# Point mutations in a minibinder against Entamoeba nuclear transport factor 2

The target was nuclear transport factor 2 from Entamoeba: MSQEQLIQFATQFVNVFYNAFDTNKANLANFFQQMSTLTFETSTVQGQQAVLEKIQSLPFSSTKHVVSVIDAQQIPSNGVTMVLIKVIGKLSIDNENPHLFTETFVLAQNNGNWFVLNDIMRLADI

The starting minibinder had the sequence: SKEEAEKDLKNFANFAKTLMKFIESKDDLDKFYKNILNFLKYFRESSGVDEEEFEKLIKKVKDEYEEQLKELESQ

In silico complex, binder last:
């Protein structure tokens, strides 16, 4: 894919993902599979159910993600297209002042269905 | 190449189909669908993918849009 195509791909994913996160966290579980790994701050979990439980356990009554930067690269893979995505933006929790955040995704395919293989999220207000 | 461009367009169409399944409001689904159609048209113009393959992909995306719309209306 060209760089322009990769950015459009990443932008569509990021918009859908954060809208689901901000409006219905239970729906996010379907983005993840058994081999998926999530690191949220200092906590790392693996598997669709563990990811759902981690996201639902967050002490946030409301969230709003505002994206500032999206970078994307195609990851070389044996016959399978994979995409690395880096997001920088601001996250408002419980209608409070927003925090700077960064999040990194690796997207992969399983039988033509795209899913999140890796997700690393960090609040970066340091 | 034209073959690479067709593969990339298929990957994007399959991706759009996957994402539509997660959209829970009709307004958001309609906005997303419009954006995808505009991008697919832009992609075709920049890559030169033939009309027959493009129309097949558009039909697949439209079919998924209609299926997801039906799911939302049945809730």
């Amino acid at each position: 894919m060209s760089q322009e195509q990769l950015i459009q791909f990443a932008t569509q994913f990021v918009n859908v993902f954060y809208n689901a996160f901000d409006t219905n966290k239970a729906n996010l579980a379907n983005f993840f599979q058994q081999m998926s790994t999530l690191t949220f701050e200092t906590s790392t979990v693996q598997g669709q159910q563990a990811v759902l439980e981690k996201i639902q356990s967050l002490p946030f009554s409301s969230t709003k993600h505002v994206v500032s930067v999206i970078d994307a690269q195609q990851i070389p893979s044996n016959g399978v297209t994979m995409v690395l995505i880096k997001v920088i933006g601001k996250l408002s929790i419980d209608n409070e002042n927003p925090h700077l955040f960064t999040e990194t995704f690796v997207l992969a395919q399983n039988n033509g269905n795209w899913f999140v293989l890796n997700d690393i999220m960090r609040l970066a207000d340091i | 190449s034209k073959e690479e461009a067709e593969k990339d367009l298929k990957n994007f169409a399959n991706f759009a189909k996957t994402l539509m399944k997660f959209i829970e409001s009709k307004d958001d689904l309609d906005k997303f669908y419009k954006n995808i159609l505009n991008f697919l048209k832009y992609f075709r113009e920049s890559s030169g993918v033939d009309e027959e393959e493009f129309e097949k992909l558009i039909k697949k995306v439209k079919d998924e849009y209609e299926e997801q719309l039906k799911e939302l209306e049945s809730q």

None of these binders was made or assayed, and all structures and effects on binding are computed predictions.

## Positions along the binder's helices

The first step, Asp8→Glu in helix 1, was predicted to weaken engagement with the target. Neither the starting design nor the variant could be placed reliably on the target, so no contact explained why the longer acidic side chain fared worse. The starting design remained the parent sequence, the best design so far and the basis for the next mutation.

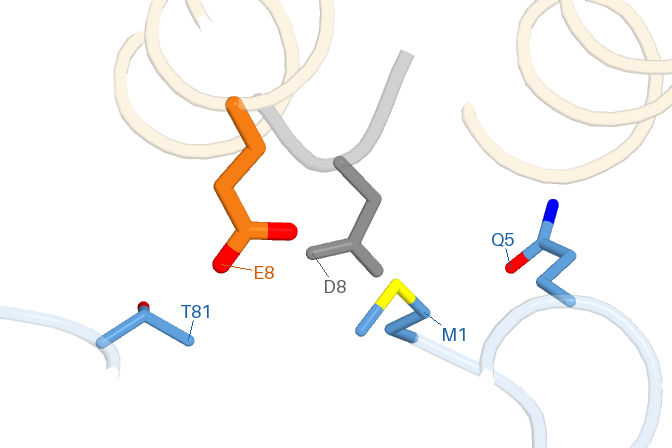
Asp8→Glu, with the old side chain in gray, the new one in orange, and target residues Met1, Gln5 and Thr81 in blue. In every panel, a dashed line is a polar contact in that particular model; the text follows the consensus of the predictions, so the two can differ.

The expected effect of Phe43→Tyr, in helix 2, on affinity was detrimental. The mutation added a hydroxyl to the ring, but the binding mode stayed uncertain and offered no explanation. Phe43 was retained.

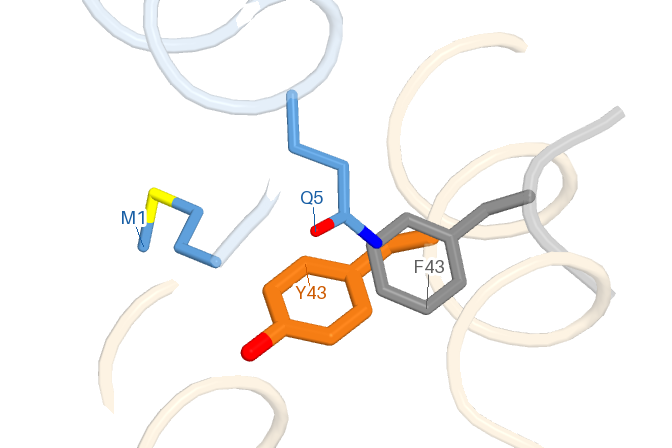
Phe43→Tyr, with target residues Met1 and Gln5.

In terms of predicted binding, Phe15→Val in helix 1 made the binder inferior to the parent sequence and was discarded. Valine is much smaller than phenylalanine and less suited to a helix, although without a dependable complex neither property could be blamed.

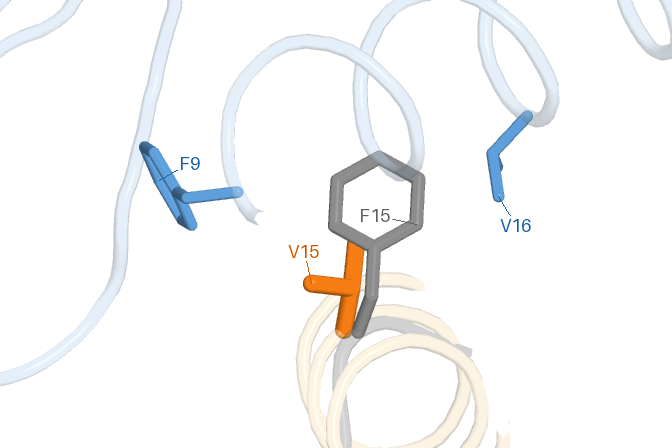
Phe15→Val, with the old binder laid onto the new pose beside target residues Phe9 and Val16.

Leu19→Phe, further along helix 1, left the binder holding the target less tightly in the prediction. Where the bulkier ring lay against the target could not be established, and the leucine stayed.

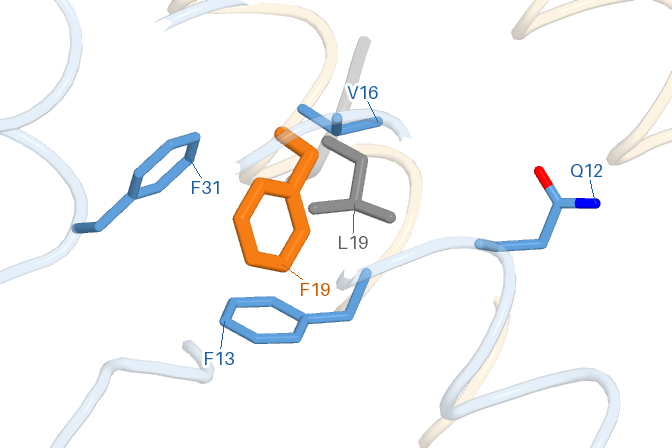
Leu19→Phe, with target residues Gln12, Phe13, Val16 and Phe31.

## The middle of helix 1

The Asp8→Ile variant's modelled engagement with the target faded, again without a trustworthy pose. Both an acidic and a hydrophobic replacement had now fallen short of aspartate, so charge alone seemed an unlikely explanation. Asp8 was kept.

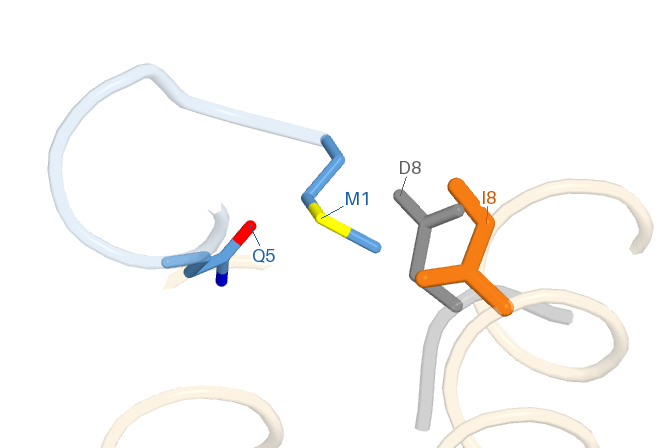
Asp8→Ile, with target residues Met1 and Gln5.

The computed effect of Asn11→Ser on affinity was unfavorable, and it was dropped. A short hydroxyl side chain has less reach for hydrogen bonding than an amide, but the uncertain placement prevented any lost partner from being identified at this step.

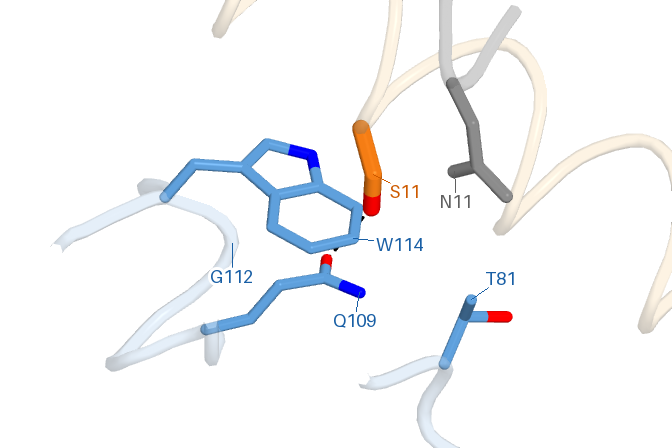
Asn11→Ser, with target residues Thr81, Gln109, Gly112 and Trp114.

Asn14→His was predicted to give a poorer binder than the parent sequence and was set aside. There were no reliable contacts to account for the cost of exchanging the amide for an imidazole ring.

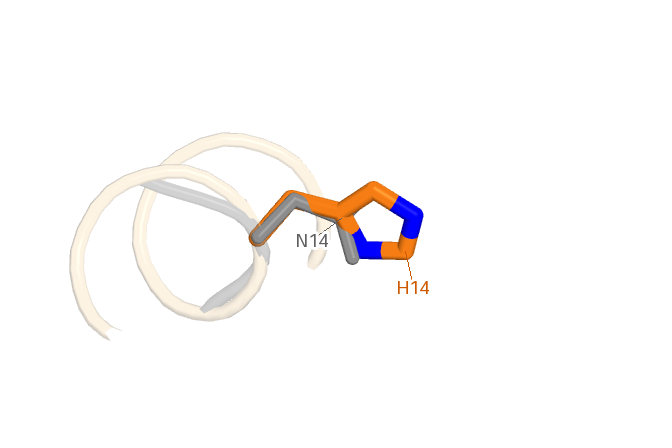
Asn14→His, with the old binder laid onto the new pose and no target residue close enough to be drawn.

Phe12→Gln was expected to leave the binder bound about as tightly as before. Because the complex remained ill defined, this tolerance of a polar side chain said little about the ring's role. The parent sequence was unchanged.

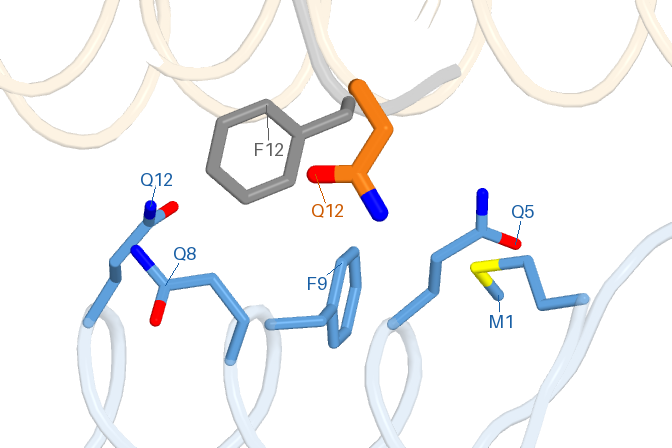
Phe12→Gln, with target residues Met1, Gln5, Gln8, Phe9 and Gln12.

## Helix 2 and the target's N-terminal helix

With Phe39→Leu, predicted engagement with the target intensified greatly. For the first time the binder took up a well-defined position, with Leu39 in helix 2 resting against the target's Gln8. The smaller, more flexible leucine may have let the helices approach in a way that the rigid ring had hindered. This variant became the parent sequence.

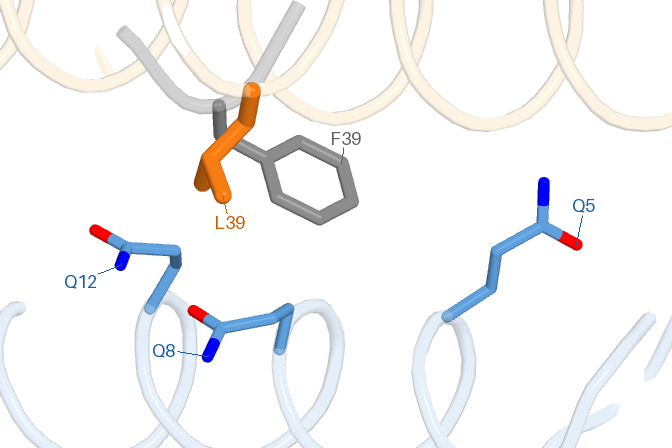
Phe39→Leu, with target residues Gln5, Gln8 and Gln12.

The expected effect of Phe43→Ser on affinity was severely detrimental. Phe43 had lain against the target's Glu4, Gln5 and Gln8, and with serine the binder could no longer be placed reliably. Glutamate and glutamine have nonpolar methylene groups beneath their polar tips, which a ring can cover and serine presumably could not. The mutation was rejected.

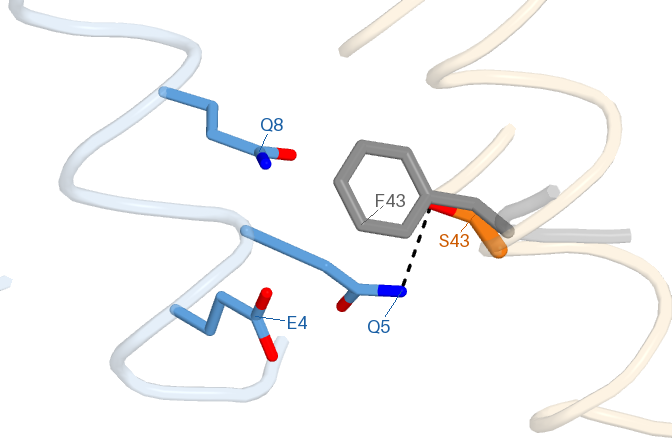
Phe43→Ser, with target residues Glu4, Gln5 and Gln8.

## The end of helix 1 and the adjoining loop

In modelled binding, Thr18→Leu made the binder far inferior to the parent sequence. Thr18 had sat against the target's Trp114, a strand residue, whereas the variant had no settled binding mode. Leucine is larger and lacks a hydroxyl, so crowding or the loss of a polar group may have been responsible. Threonine was retained.

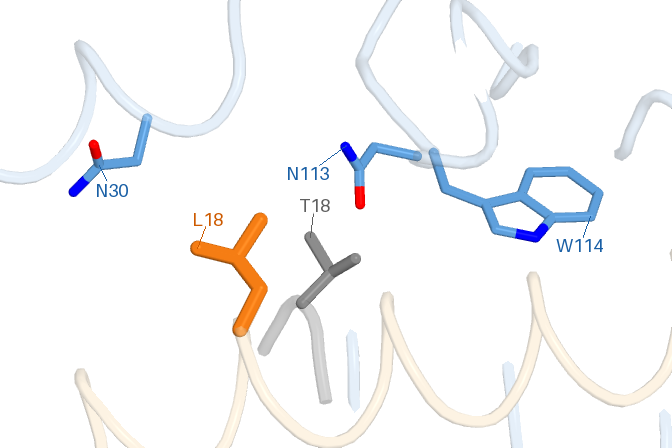
Thr18→Leu, with target residues Asn30, Asn113 and Trp114.

Leu19→Val was predicted to leave the binder attached much less tightly, and it was not kept. Leu19 had occupied a largely hydrophobic patch formed by the target's Gln12, Phe13, Val16 and Phe31, and valine made the pose uncertain. Together with the earlier phenylalanine result, this suggested a need for leucine's particular length and shape, though that result came from a parent sequence with no defined pose.

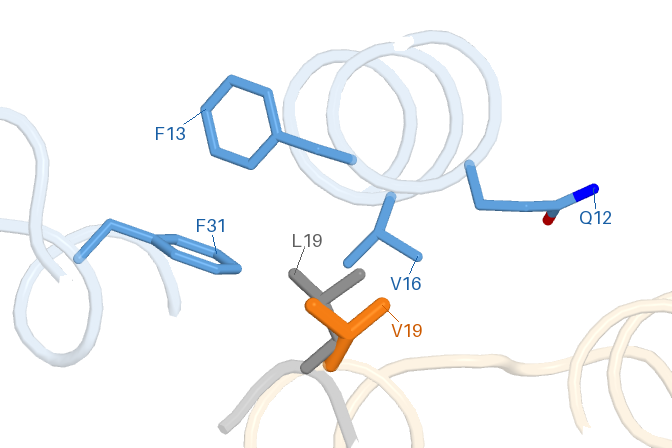
Leu19→Val, with target residues Gln12, Phe13, Val16 and Phe31.

The Glu24→Ser variant's computed engagement with the target strengthened. In the binder's loop, Glu24 had leaned on the target's Asn24 and hydrogen-bonded to it, while serine only grazed the target's Asn24 and Asn27. The contacts did not explain the gain, since a hydrogen bond was lost. Ser24 was carried forward alongside Leu39.

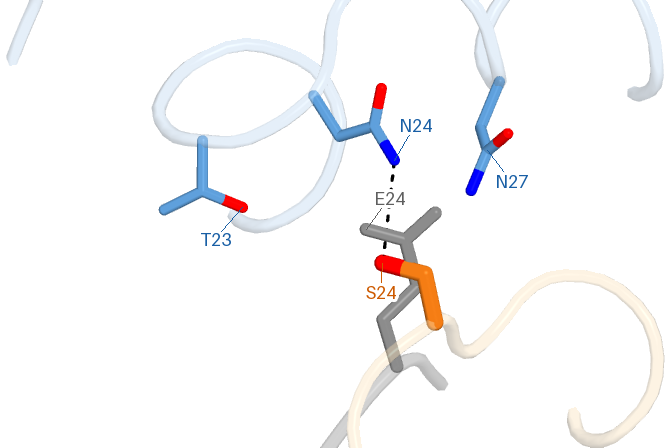
Glu24→Ser, with target residues Thr23, Asn24 and Asn27.

No appreciable effect on affinity was expected from Ser24→Thr. Threonine made the same glancing contact with the target's Asn24 and Asn27, so its extra methyl group apparently neither helped nor interfered. The parent sequence kept serine.

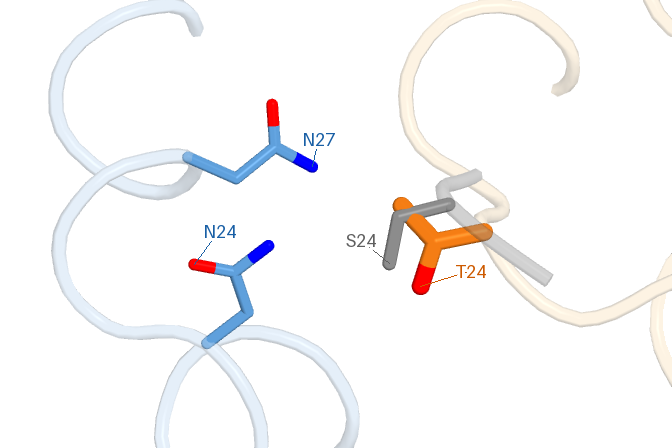
Ser24→Thr, with target residues Asn24 and Asn27.

Phe22→Ala, at the end of helix 1, made the binder superior to the parent sequence in predicted binding. The ring had contacted the target's Asn30 and Phe31, of which alanine kept only Phe31. Elsewhere, the binder's Leu19 regained contact with the target's Phe31, and the binder's Asn11 settled against the target's Trp114, hydrogen-bonding to it through its own backbone. Removing bulk may therefore have seated the whole helix better. Ala22 joined the parent sequence.

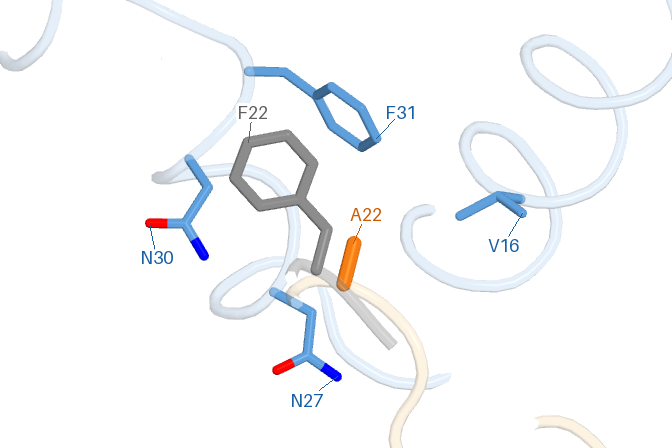
Phe22→Ala, with target residues Val16, Asn27, Asn30 and Phe31.

Lys21→Ile was predicted to leave binding about as tight as before. Isoleucine made fuller contact with the target's Asn30, which lysine had merely brushed, but a hydrocarbon against a polar amide probably offered little. Lys21 stayed.

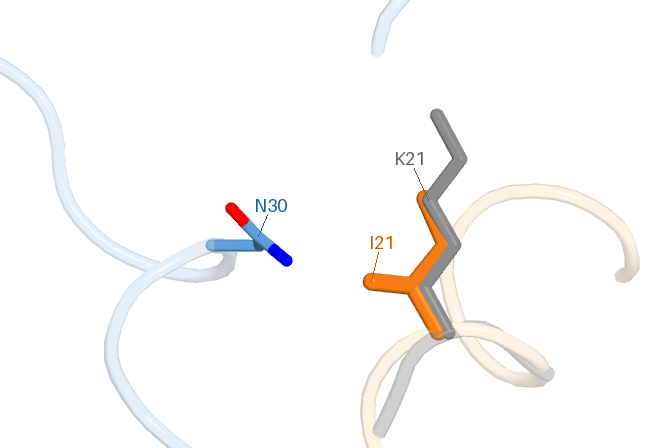
Lys21→Ile, with target residue Asn30.

## Aromatic positions on both helices

The Phe43→Trp variant's modelled engagement with the target remained steady. Tryptophan kept contact with the target's Gln5 and Gln8 but not Glu4. The binder's Phe32 gained contact with the target's Gln12, while the binder's Leu39 lost its contact with that residue and Asn35 its hydrogen bond to it. The binder's Phe12 also parted from the target's Gln8. The larger ring seemed to rearrange the interface without net benefit, and Phe43 was retained.

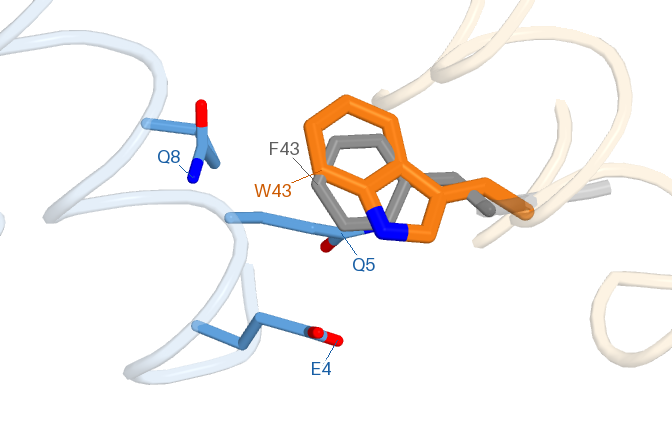
Phe43→Trp, with target residues Glu4, Gln5 and Gln8.

The predicted effect of Phe15→Leu on affinity was strongly beneficial, and the mutation was adopted. Leucine preserved this helix 1 position's contacts with the target's Phe9, Phe13 and Trp114 and gave up the one with Leu107. New hydrogen bonds ran from the binder's Thr18 to the backbone of the target's Trp114, and from the binder's Ser24 to the target's Asn27. Leucine plausibly filled the aromatic cluster while letting these polar groups come within reach. Valine, tried in the starting design, may have been too short for that role.

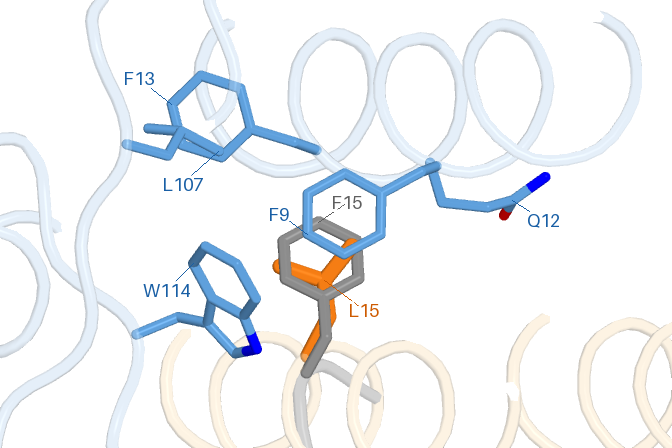
Phe15→Leu, with target residues Phe9, Gln12, Phe13, Leu107 and Trp114.

## The interface as a whole

The best design combined Phe15→Leu, Phe22→Ala, Glu24→Ser and Phe39→Leu. It had a confidently modelled interface and was predicted to bind far better than the starting design.

Its sequence was: SKEEAEKDLKNFANLAKTLMKAISSKDDLDKFYKNILNLLKYFRESSGVDEEEFEKLIKKVKDEYEEQLKELESQ

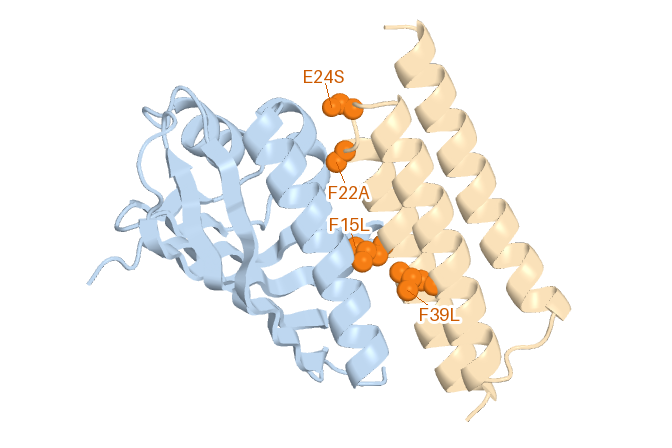
The whole final complex, with the target in pale blue, the binder in pale orange, and side chains that differ from the start as orange spheres.

The predictions favored a binder whose helix 1 presented leucines to the target's hydrophobic surface: Leu15 to Phe9, Phe13 and Trp114, and Leu19 to Phe13, Val16 and Phe31. Compact polar residues flanked this core. The binder's Asn11 hydrogen-bonded to the target's Thr81, Gln109 and Trp114, its Thr18 to the Trp114 backbone, and its Ser24 to Asn27. Near the loop, small side chains were preferred, with alanine at position 22 and serine or threonine at 24.

On helix 2, the predictions favored leucine at 39, against the target's Gln8 and Gln12, and phenylalanine or tryptophan at 43, over the target's Gln5 and Gln8. The binder's Asn35 and Tyr42 added hydrogen bonds to the target's Gln12 and Glu4, respectively, although neither was varied.

The choices to avoid, by the same predictions, were phenylalanine at binder positions 15, 19, 22 and 39, valine at 15 and 19, leucine at 18, and serine at 43. Tyrosine at 43 and the replacements tried at 8, 11 and 14 were also disfavored, but were examined only before the binder had a defined pose. Overall, the modelled target preferred medium-sized aliphatic side chains against its own aromatic rings, with short hydrogen-bonding groups around them.